User: A lysine on a helix of the phosphocarrier protein HPr from Arthrobacter offers a positive charge beside a patch of valines and alanines. How does my nanobody meet this site?

Target: MEVSVVVANPRGVHAMLAVRIAAIADGFSGRVFLRLASDPNHSVDASQVTSILSLGAGTDEVVTISCDGPGAEKTVAALVAVLTDVD

Starting nanobody: EVQLVESGGGLVQTGGSLRLSCTASGSISSFFLMGWYRQVPGTQYELVAGIFSDGSTAYEDSVKGRFTISRDNAKNTLYLQMNSLKPEDTGMYYCAGYSQSTLSLSWGQGTQVTVSS

In silico complex, binder last:
């Protein structure tokens, strides 16, 4: 399953947001990958805060979530909300 | 821009039921994902239930078997049937819709659910 979202946070995917993403990915039994739509060959493991931050995802950039296996729907639904959160 | 309006929240005793409704100002068939999220005071939003455009559903483990998400595309309405309610289900419940065409999430204003012991 792949879903693309626009980062709505004016600070981009900053440290606090990355912690929330990693916690959600860590609760999934499989692996979750993130990539910038502008850099499709650079996917990072979403379970690691430092890996998420390495994307350098800024506001208005498109991030693609890749998540497969049992429970992927729940994980994707949670990540869509976090990646679009403006607080 | 599609607007979402929640209704159906209220005060209910433990073991009771509520049905939340979320009416959209436009077609909900364009949403790839619609869902209900809740905020427990002092915490972040958590997913309660989601429904994808292919009809597949996702539930938070603590509500599985008790809550049922559904939608009626003809009425542009998303529902959450909440049964066997517990005090820990108390929170502000938000309807949200995600569109792949705009890559954006639309949120409602929220409806309060309070479950008394």
């Amino acid at each position: 399953m792949e879903v693309s979202v626009v980062v709505a946070n004016p600070r981009g995917v900053h440290a606090m947001l990355a912690v929330r993403i990693a916690a959600i990915a860590d609760g999934f039994s499989g692996r979750v990958f993130l990539r910038l739509a502008s850099d499709p060959n650079h996917s990072v493991d979403a379970s690691q805060v430092t890996s998420i931050l390495s994307l350098g995802a800024g506001t208005d950039e498109v991030v693609t979530i890749s998540c497969d296996g049992p429970g992927a729907e729940k994980t994707v639904a949670a990540l869509v909300a976090v990646l679009t959160d403006v607080d | 821009e599609v607007q979402l309006v929640e209704s159906g929240g209220g005060l209910v005793q433990t073991g009771g039921s509520l049905r939340l409704s979320c009416t959209a100002s436009g077609s909900i068939s364009s949403f790839f994902l619609m869902g209900w999220y809740r905020q427990v005071p002092g915490t972040q939003y958590e997913l309660v239930a989601g429904i994808f455009s292919d009809g597949s559903t996702a539930y938070e483990d603590s509500v599985k078997g008790r809550f049922t998400i559904s939608r009626d595309n003809a009425k542009n309405t998303l529902y959450l049937q909440m049964n066997s309610l517990k005090p820990e289900d108390t929170g502000m419940y938000y309807c949200a819709g995600y569109s792949q065409s705009t890559l954006s999430l639309s949120w409602g204003q929220g409806t309060q659910v309070t479950v008394s012991s």

Reply: Everything I say about structures and binding comes from computation, not measurement. That lysine, target Lys74, forms a salt bridge with binder Asp61. The nanobody's framework and CDR2 lie along the same helix, while CDR1 and CDR3 reach the target's first strand. Numbering runs sequentially along each chain, without an antibody scheme, and "the parent" means the best design so far.

User: Binder Phe32 in CDR1 rests against target Val3. In what direction, if any, would p.Phe32Ile move binding?

Reply: Sharply downward, by prediction. The variant has no reliable pose, so its contacts are unknown. A shorter, beta-branched side chain may be a poor substitute for the flat ring.

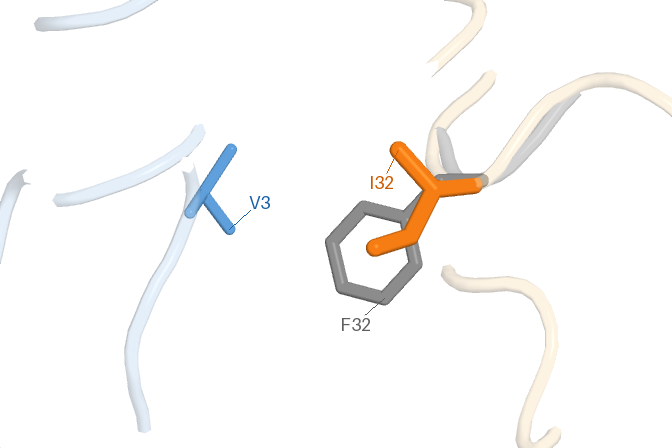
The p.Phe32Ile site, with the old side chain in gray, the new one in orange and target Val3 in blue. These views use one predicted model apiece and draw its polar contacts as dashes; the description keeps to bonds found in a majority of the models.

User: How would p.Phe32Tyr, at that same contact with target Val3, change engagement?

Reply: It is predicted to strengthen engagement greatly, and this variant becomes the parent. Tyr32 only grazes target Met1 and Val3, so the contacts don't explain the gain. Perhaps the position suits an aromatic ring with a polar tip.

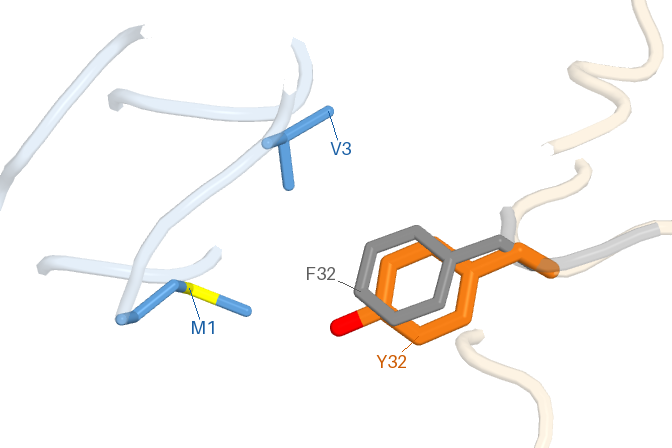
The p.Phe32Tyr site with target Met1 and Val3.

User: Binder Gln100 in CDR3 makes no lasting contact with the target. Could you check whether p.Gln100Glu gives HPr a stronger partner than the parent?

Reply: No, a much weaker one is predicted. Glu100 also stays clear of the target. Binder Leu105 picks up target Thr84, while binder Leu47 loses target Ala78. These shifts hardly account for the drop, though the added negative charge might disturb the loop.

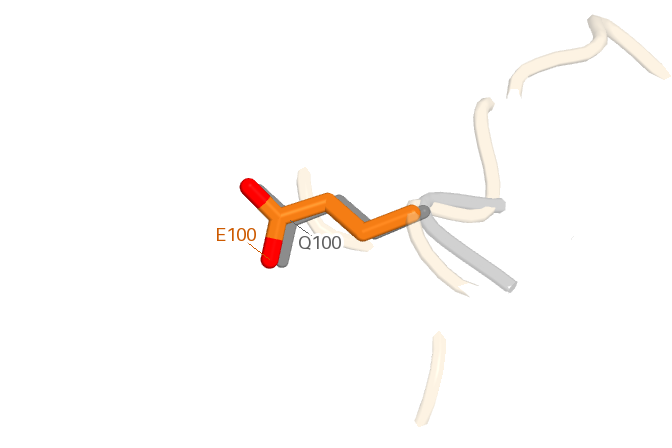
A close view of p.Gln100Glu.

User: Binder Tyr59 in CDR2 just brushes target Lys74. Is the p.Tyr59Asp variant worth pursuing?

Reply: No, it is expected to bind far worse, and no dependable pose emerges. An acid near a lysine sounds attractive, but the tyrosine may be supporting the nanobody's own structure.

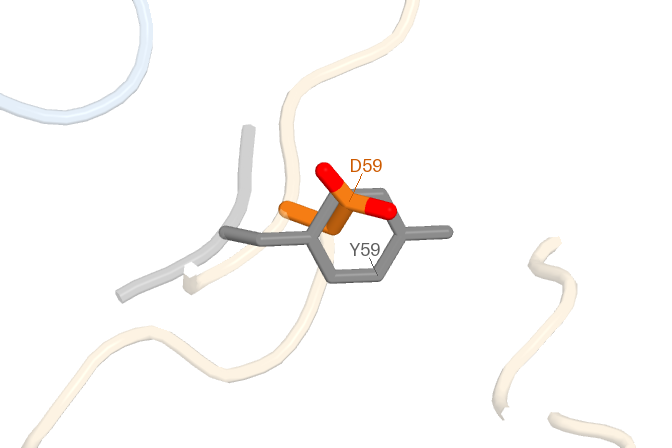
A close view of p.Tyr59Asp.

User: Binder Ser56 in CDR2 lightly touches target Glu73. Predict the consequence of p.Ser56Ile.

Reply: Probably stronger engagement, and the substitution is carried forward. Ile56 settles against Glu73. A glutamate has a nonpolar stem beneath its charge, which the larger side chain plausibly covers better than serine does.

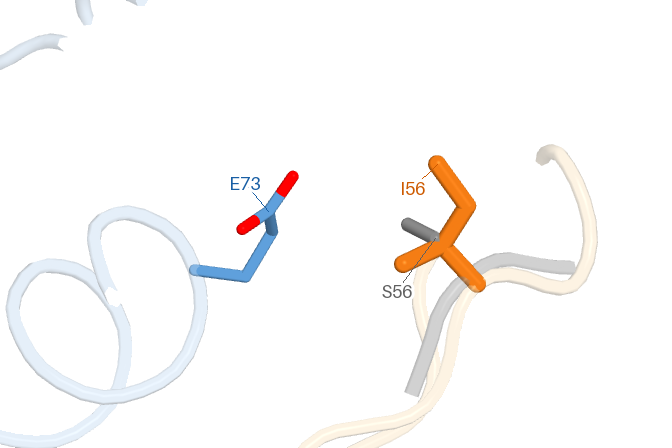
The p.Ser56Ile site with target Glu73.

User: Binder Leu105 in CDR3 lies against target Val80 and Ala81. Which way, if any, would p.Leu105Gly move binding?

Reply: Upward in the prediction, making this the new parent. Gly105 merely skims target Thr84, but other contacts rearrange. Binder Tyr98 leaves target Val3 and Val5, gives up its hydrogen bond to the target's Ser4 backbone, and meets Thr84. Binder Tyr32 takes over the Val3 contact and the bond to Ser4. Less bulk or a freer backbone may let the two tyrosines seat better.

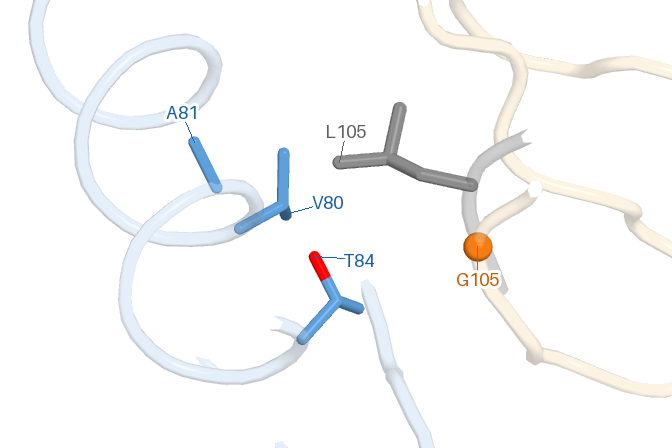
The p.Leu105Gly site with target Val80, Ala81 and Thr84.

User: Binder Phe52 in CDR2 nestles among target Met1, Glu73 and Val76. How would p.Phe52Thr change engagement?

Reply: It weakens predicted engagement severely, leaving no trustworthy pose. Threonine is probably too small and polar to span the gap between strand and helix as the ring does.

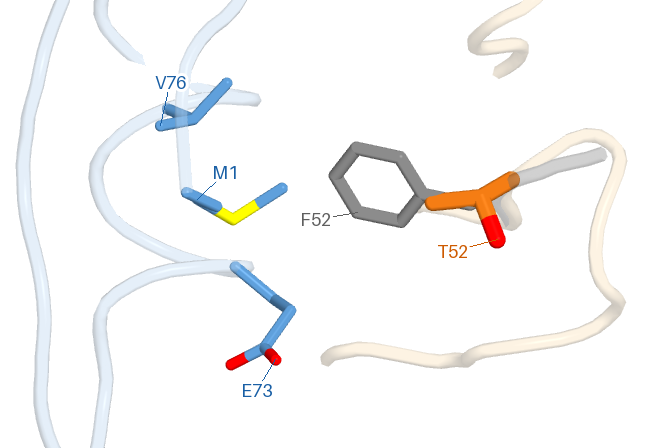
The p.Phe52Thr variant laid onto the parent's pose, with target Met1, Glu73 and Val76.

User: Back at binder Tyr59, with its glancing contact to target Lys74, does p.Tyr59Gly give HPr a stronger partner?

Reply: No, a far weaker one, as modelled. Gly59 still brushes Lys74, but the salt bridge from binder Asp61 to that lysine is gone. As with aspartate, losing the tyrosine may loosen this stretch of the nanobody.

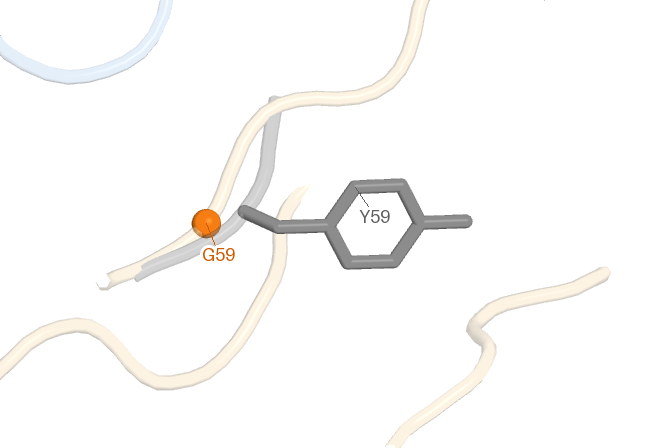
A close view of p.Tyr59Gly.

User: Binder Tyr32 now covers target Val3 and hydrogen-bonds to the Ser4 backbone. Is p.Tyr32Ser worth pursuing?

Reply: No, its computed binding is much worse. Ser32 keeps no stable hold on the target. New contacts from binder Leu33 to target Val80 and from binder Tyr45 to target Arg20 don't compensate. Taken with isoleucine and phenylalanine, this suggests that the position needs a ring and benefits from a hydroxyl held at its far end.

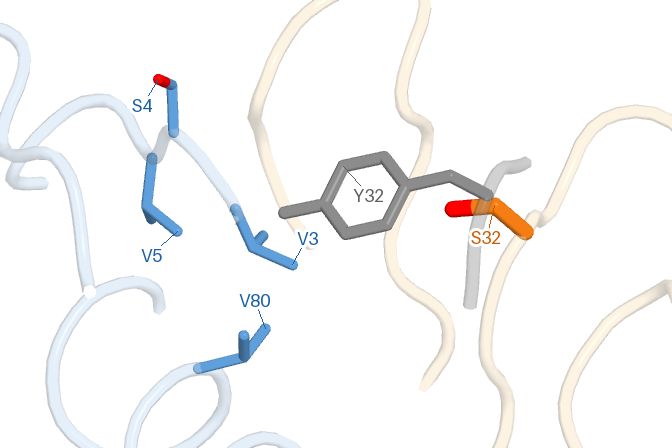
The p.Tyr32Ser site with target Val3, Ser4, Val5 and Val80.

User: Binder Leu103 in CDR3 sits against target Ser4, Val5 and Val62, and its backbone hydrogen-bonds to that of target Val6. What do you predict for p.Leu103Phe?

Reply: Probably much weaker engagement. The variant cannot be placed on the target with confidence. The bulkier, rigid ring may not fit where the two backbones come close enough to pair.

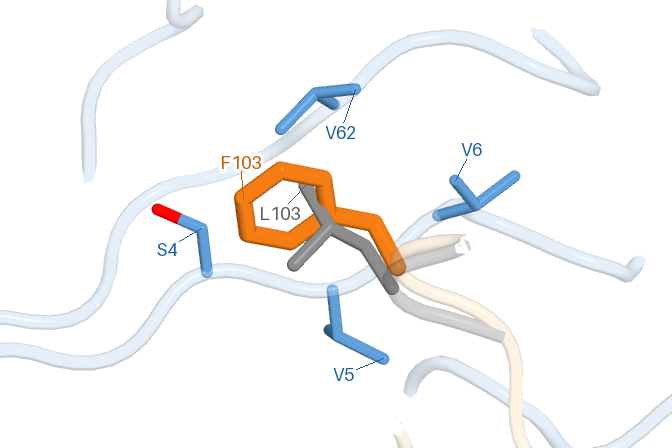
The p.Leu103Phe variant laid onto the parent's pose, with target Ser4, Val5, Val6 and Val62.

User: Binder Tyr98 in CDR3 leans on target Val80 and Thr84. In what direction, if any, would p.Tyr98Phe move binding?

Reply: Steeply downward, according to the prediction, with no credible pose. Only the hydroxyl is removed, and it shows no hydrogen bond to the target in the parent, so the contacts leave this unexplained. It might help organize the binder's loops.

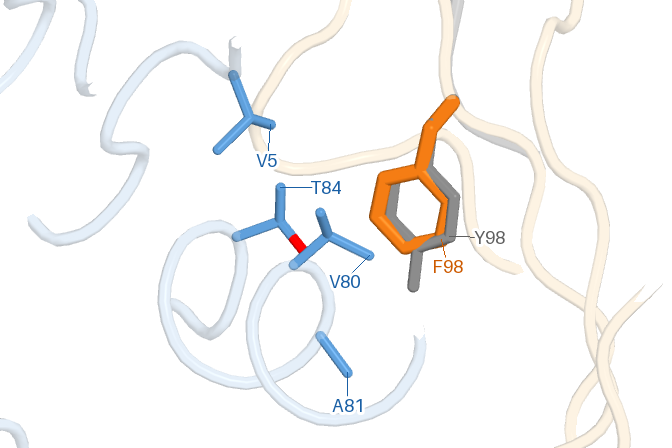
The p.Tyr98Phe variant laid onto the parent's pose, with target Val5, Val80, Ala81 and Thr84.

User: Binder Ala58 in CDR2 is tucked against target Glu73 and Lys74. How would p.Ala58Leu change engagement?

Reply: It is predicted to weaken engagement greatly. Leu58 touches the same residues, but binder Leu47 loses target Ala77 and Ala78. Binder Tyr32 also cedes its bond with target Ser4 to binder Tyr98, which returns to target Val3 and Val5. The extra bulk may wedge the nanobody away from the helix.

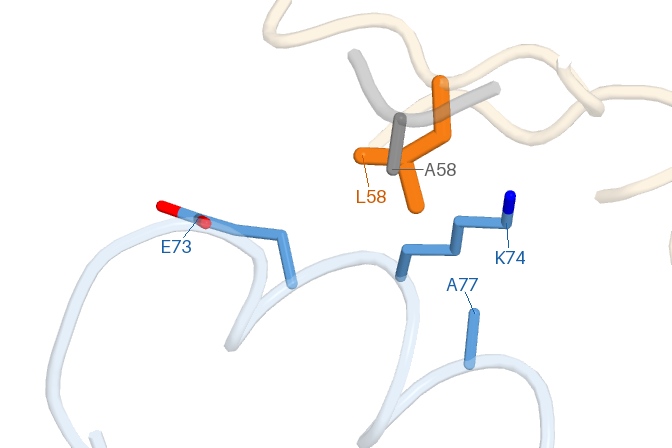
The p.Ala58Leu site with target Glu73, Lys74 and Ala77.

User: Binder Thr102 in CDR3 only just reaches target Val6. Could you check whether p.Thr102Pro makes a stronger partner than the parent?

Reply: No, the expected partner is much weaker. Pro102 has no persistent target contact, and neighboring Leu103 now presses against Val6 but loses its backbone hydrogen bond to it. Proline's constrained backbone probably bends the loop out of pairing geometry.

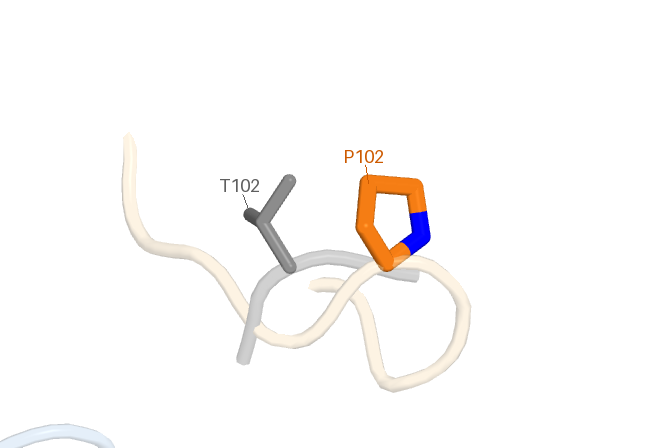
A close view of p.Thr102Pro.

User: What about p.Tyr59Phe, where the binder's tyrosine grazes target Lys74? Is that variant worth pursuing?

Reply: No, it is predicted to bind worse, though the drop is smaller than with aspartate or glycine. Phe59 grazes Lys74 too, so the contacts offer no explanation. Both ring and hydroxyl may help brace the binder, with phenylalanine preserving part of that support.

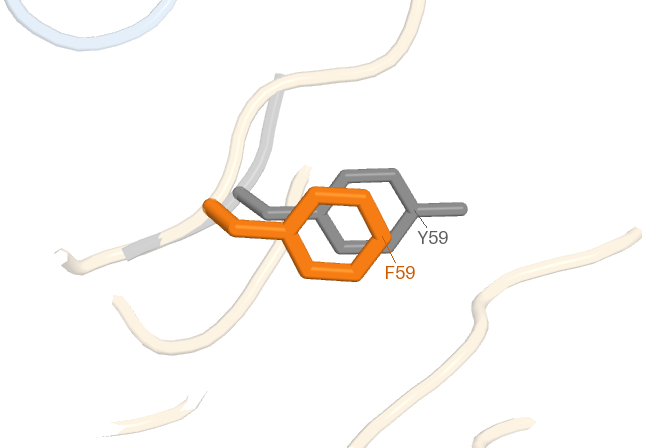
A close view of p.Tyr59Phe.

User: Binder Ile56 rests on target Glu73. Predict the consequence of p.Ile56Ala.

Reply: Probably weaker engagement. Ala56 scarcely reaches Glu73, although binder Leu33 gains contact with target Val80. Alanine and serine both trail isoleucine, which suggests that the side chain needs enough size to cover the glutamate.

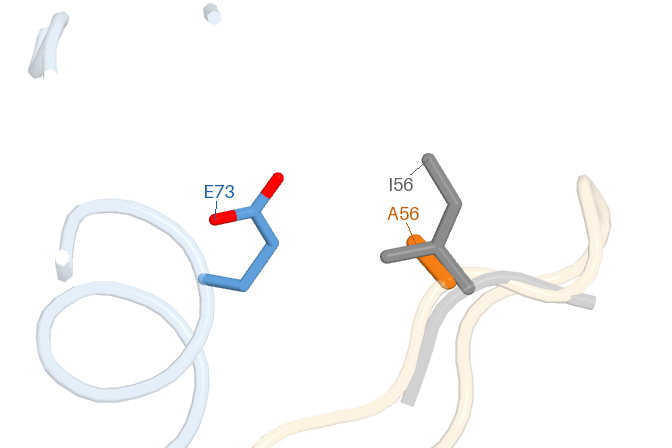
The p.Ile56Ala site with target Glu73.

User: Binder Leu103 pairs with the target's Val6 backbone and contacts its Ser4, Val5 and Val62. Which way, if any, would p.Leu103Lys move binding?

Reply: Far downward, as computed, and no convincing pose remains. Burying a charge among valines is likely costly. Since phenylalanine also fares badly, this spot seems to select for leucine's shape as well as its nonpolar character.

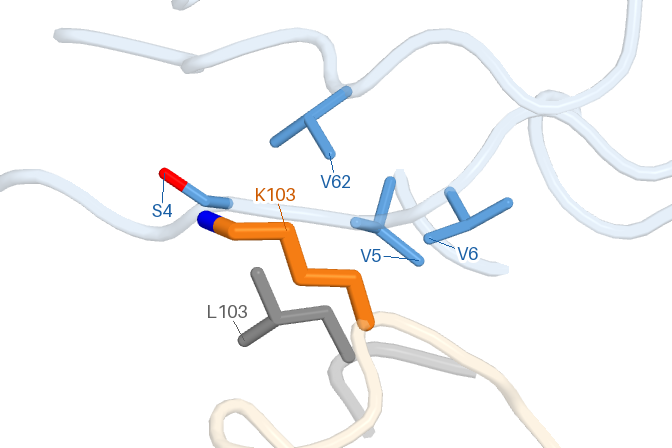
The p.Leu103Lys variant laid onto the parent's pose, with target Ser4, Val5, Val6 and Val62.

User: Which design comes out best overall?

Reply: The one carrying p.Phe32Tyr, p.Ser56Ile and p.Leu105Gly. It is predicted to bind far better than the starting nanobody, and its interface is modelled with confidence.

Final nanobody: EVQLVESGGGLVQTGGSLRLSCTASGSISSFYLMGWYRQVPGTQYELVAGIFSDGITAYEDSVKGRFTISRDNAKNTLYLQMNSLKPEDTGMYYCAGYSQSTLSGSWGQGTQVTVSS

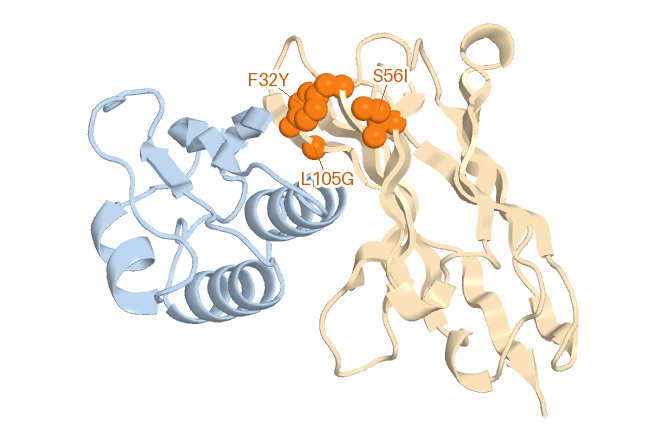
The whole final complex, with the target in pale blue, the binder in pale orange and the side chains that differ from the start as orange spheres.

User: What does this target want from a binder?

Reply: Along the target's first strand, the predictions favor a tyrosine at binder position 32, reaching Val3 and the Ser4 backbone, and a leucine at 103, fitting against Val5 and Val62 while pairing with the Val6 backbone. Nearby they favor tyrosine at binder position 98, against target Val80 and Thr84, and glycine over leucine at 105.

Along the helix, they favor an aromatic ring at binder position 52, a sizable nonpolar side chain at 56 over target Glu73, and a small one at 58. Binder position 59 does best as tyrosine, despite hardly touching the target. The binder's framework completes the modelled interface, with Asp61 bridging to target Lys74 and with Tyr37, Leu47 and Trp107 covering the helix's alanines, though no variant tests those positions.

The predictions argue against removing the rings at binder positions 32, 52 and 59, or the hydroxyls at 59 and 98. They also disfavor extra bulk at 58, glutamate at 100, proline at 102, and phenylalanine or lysine at 103.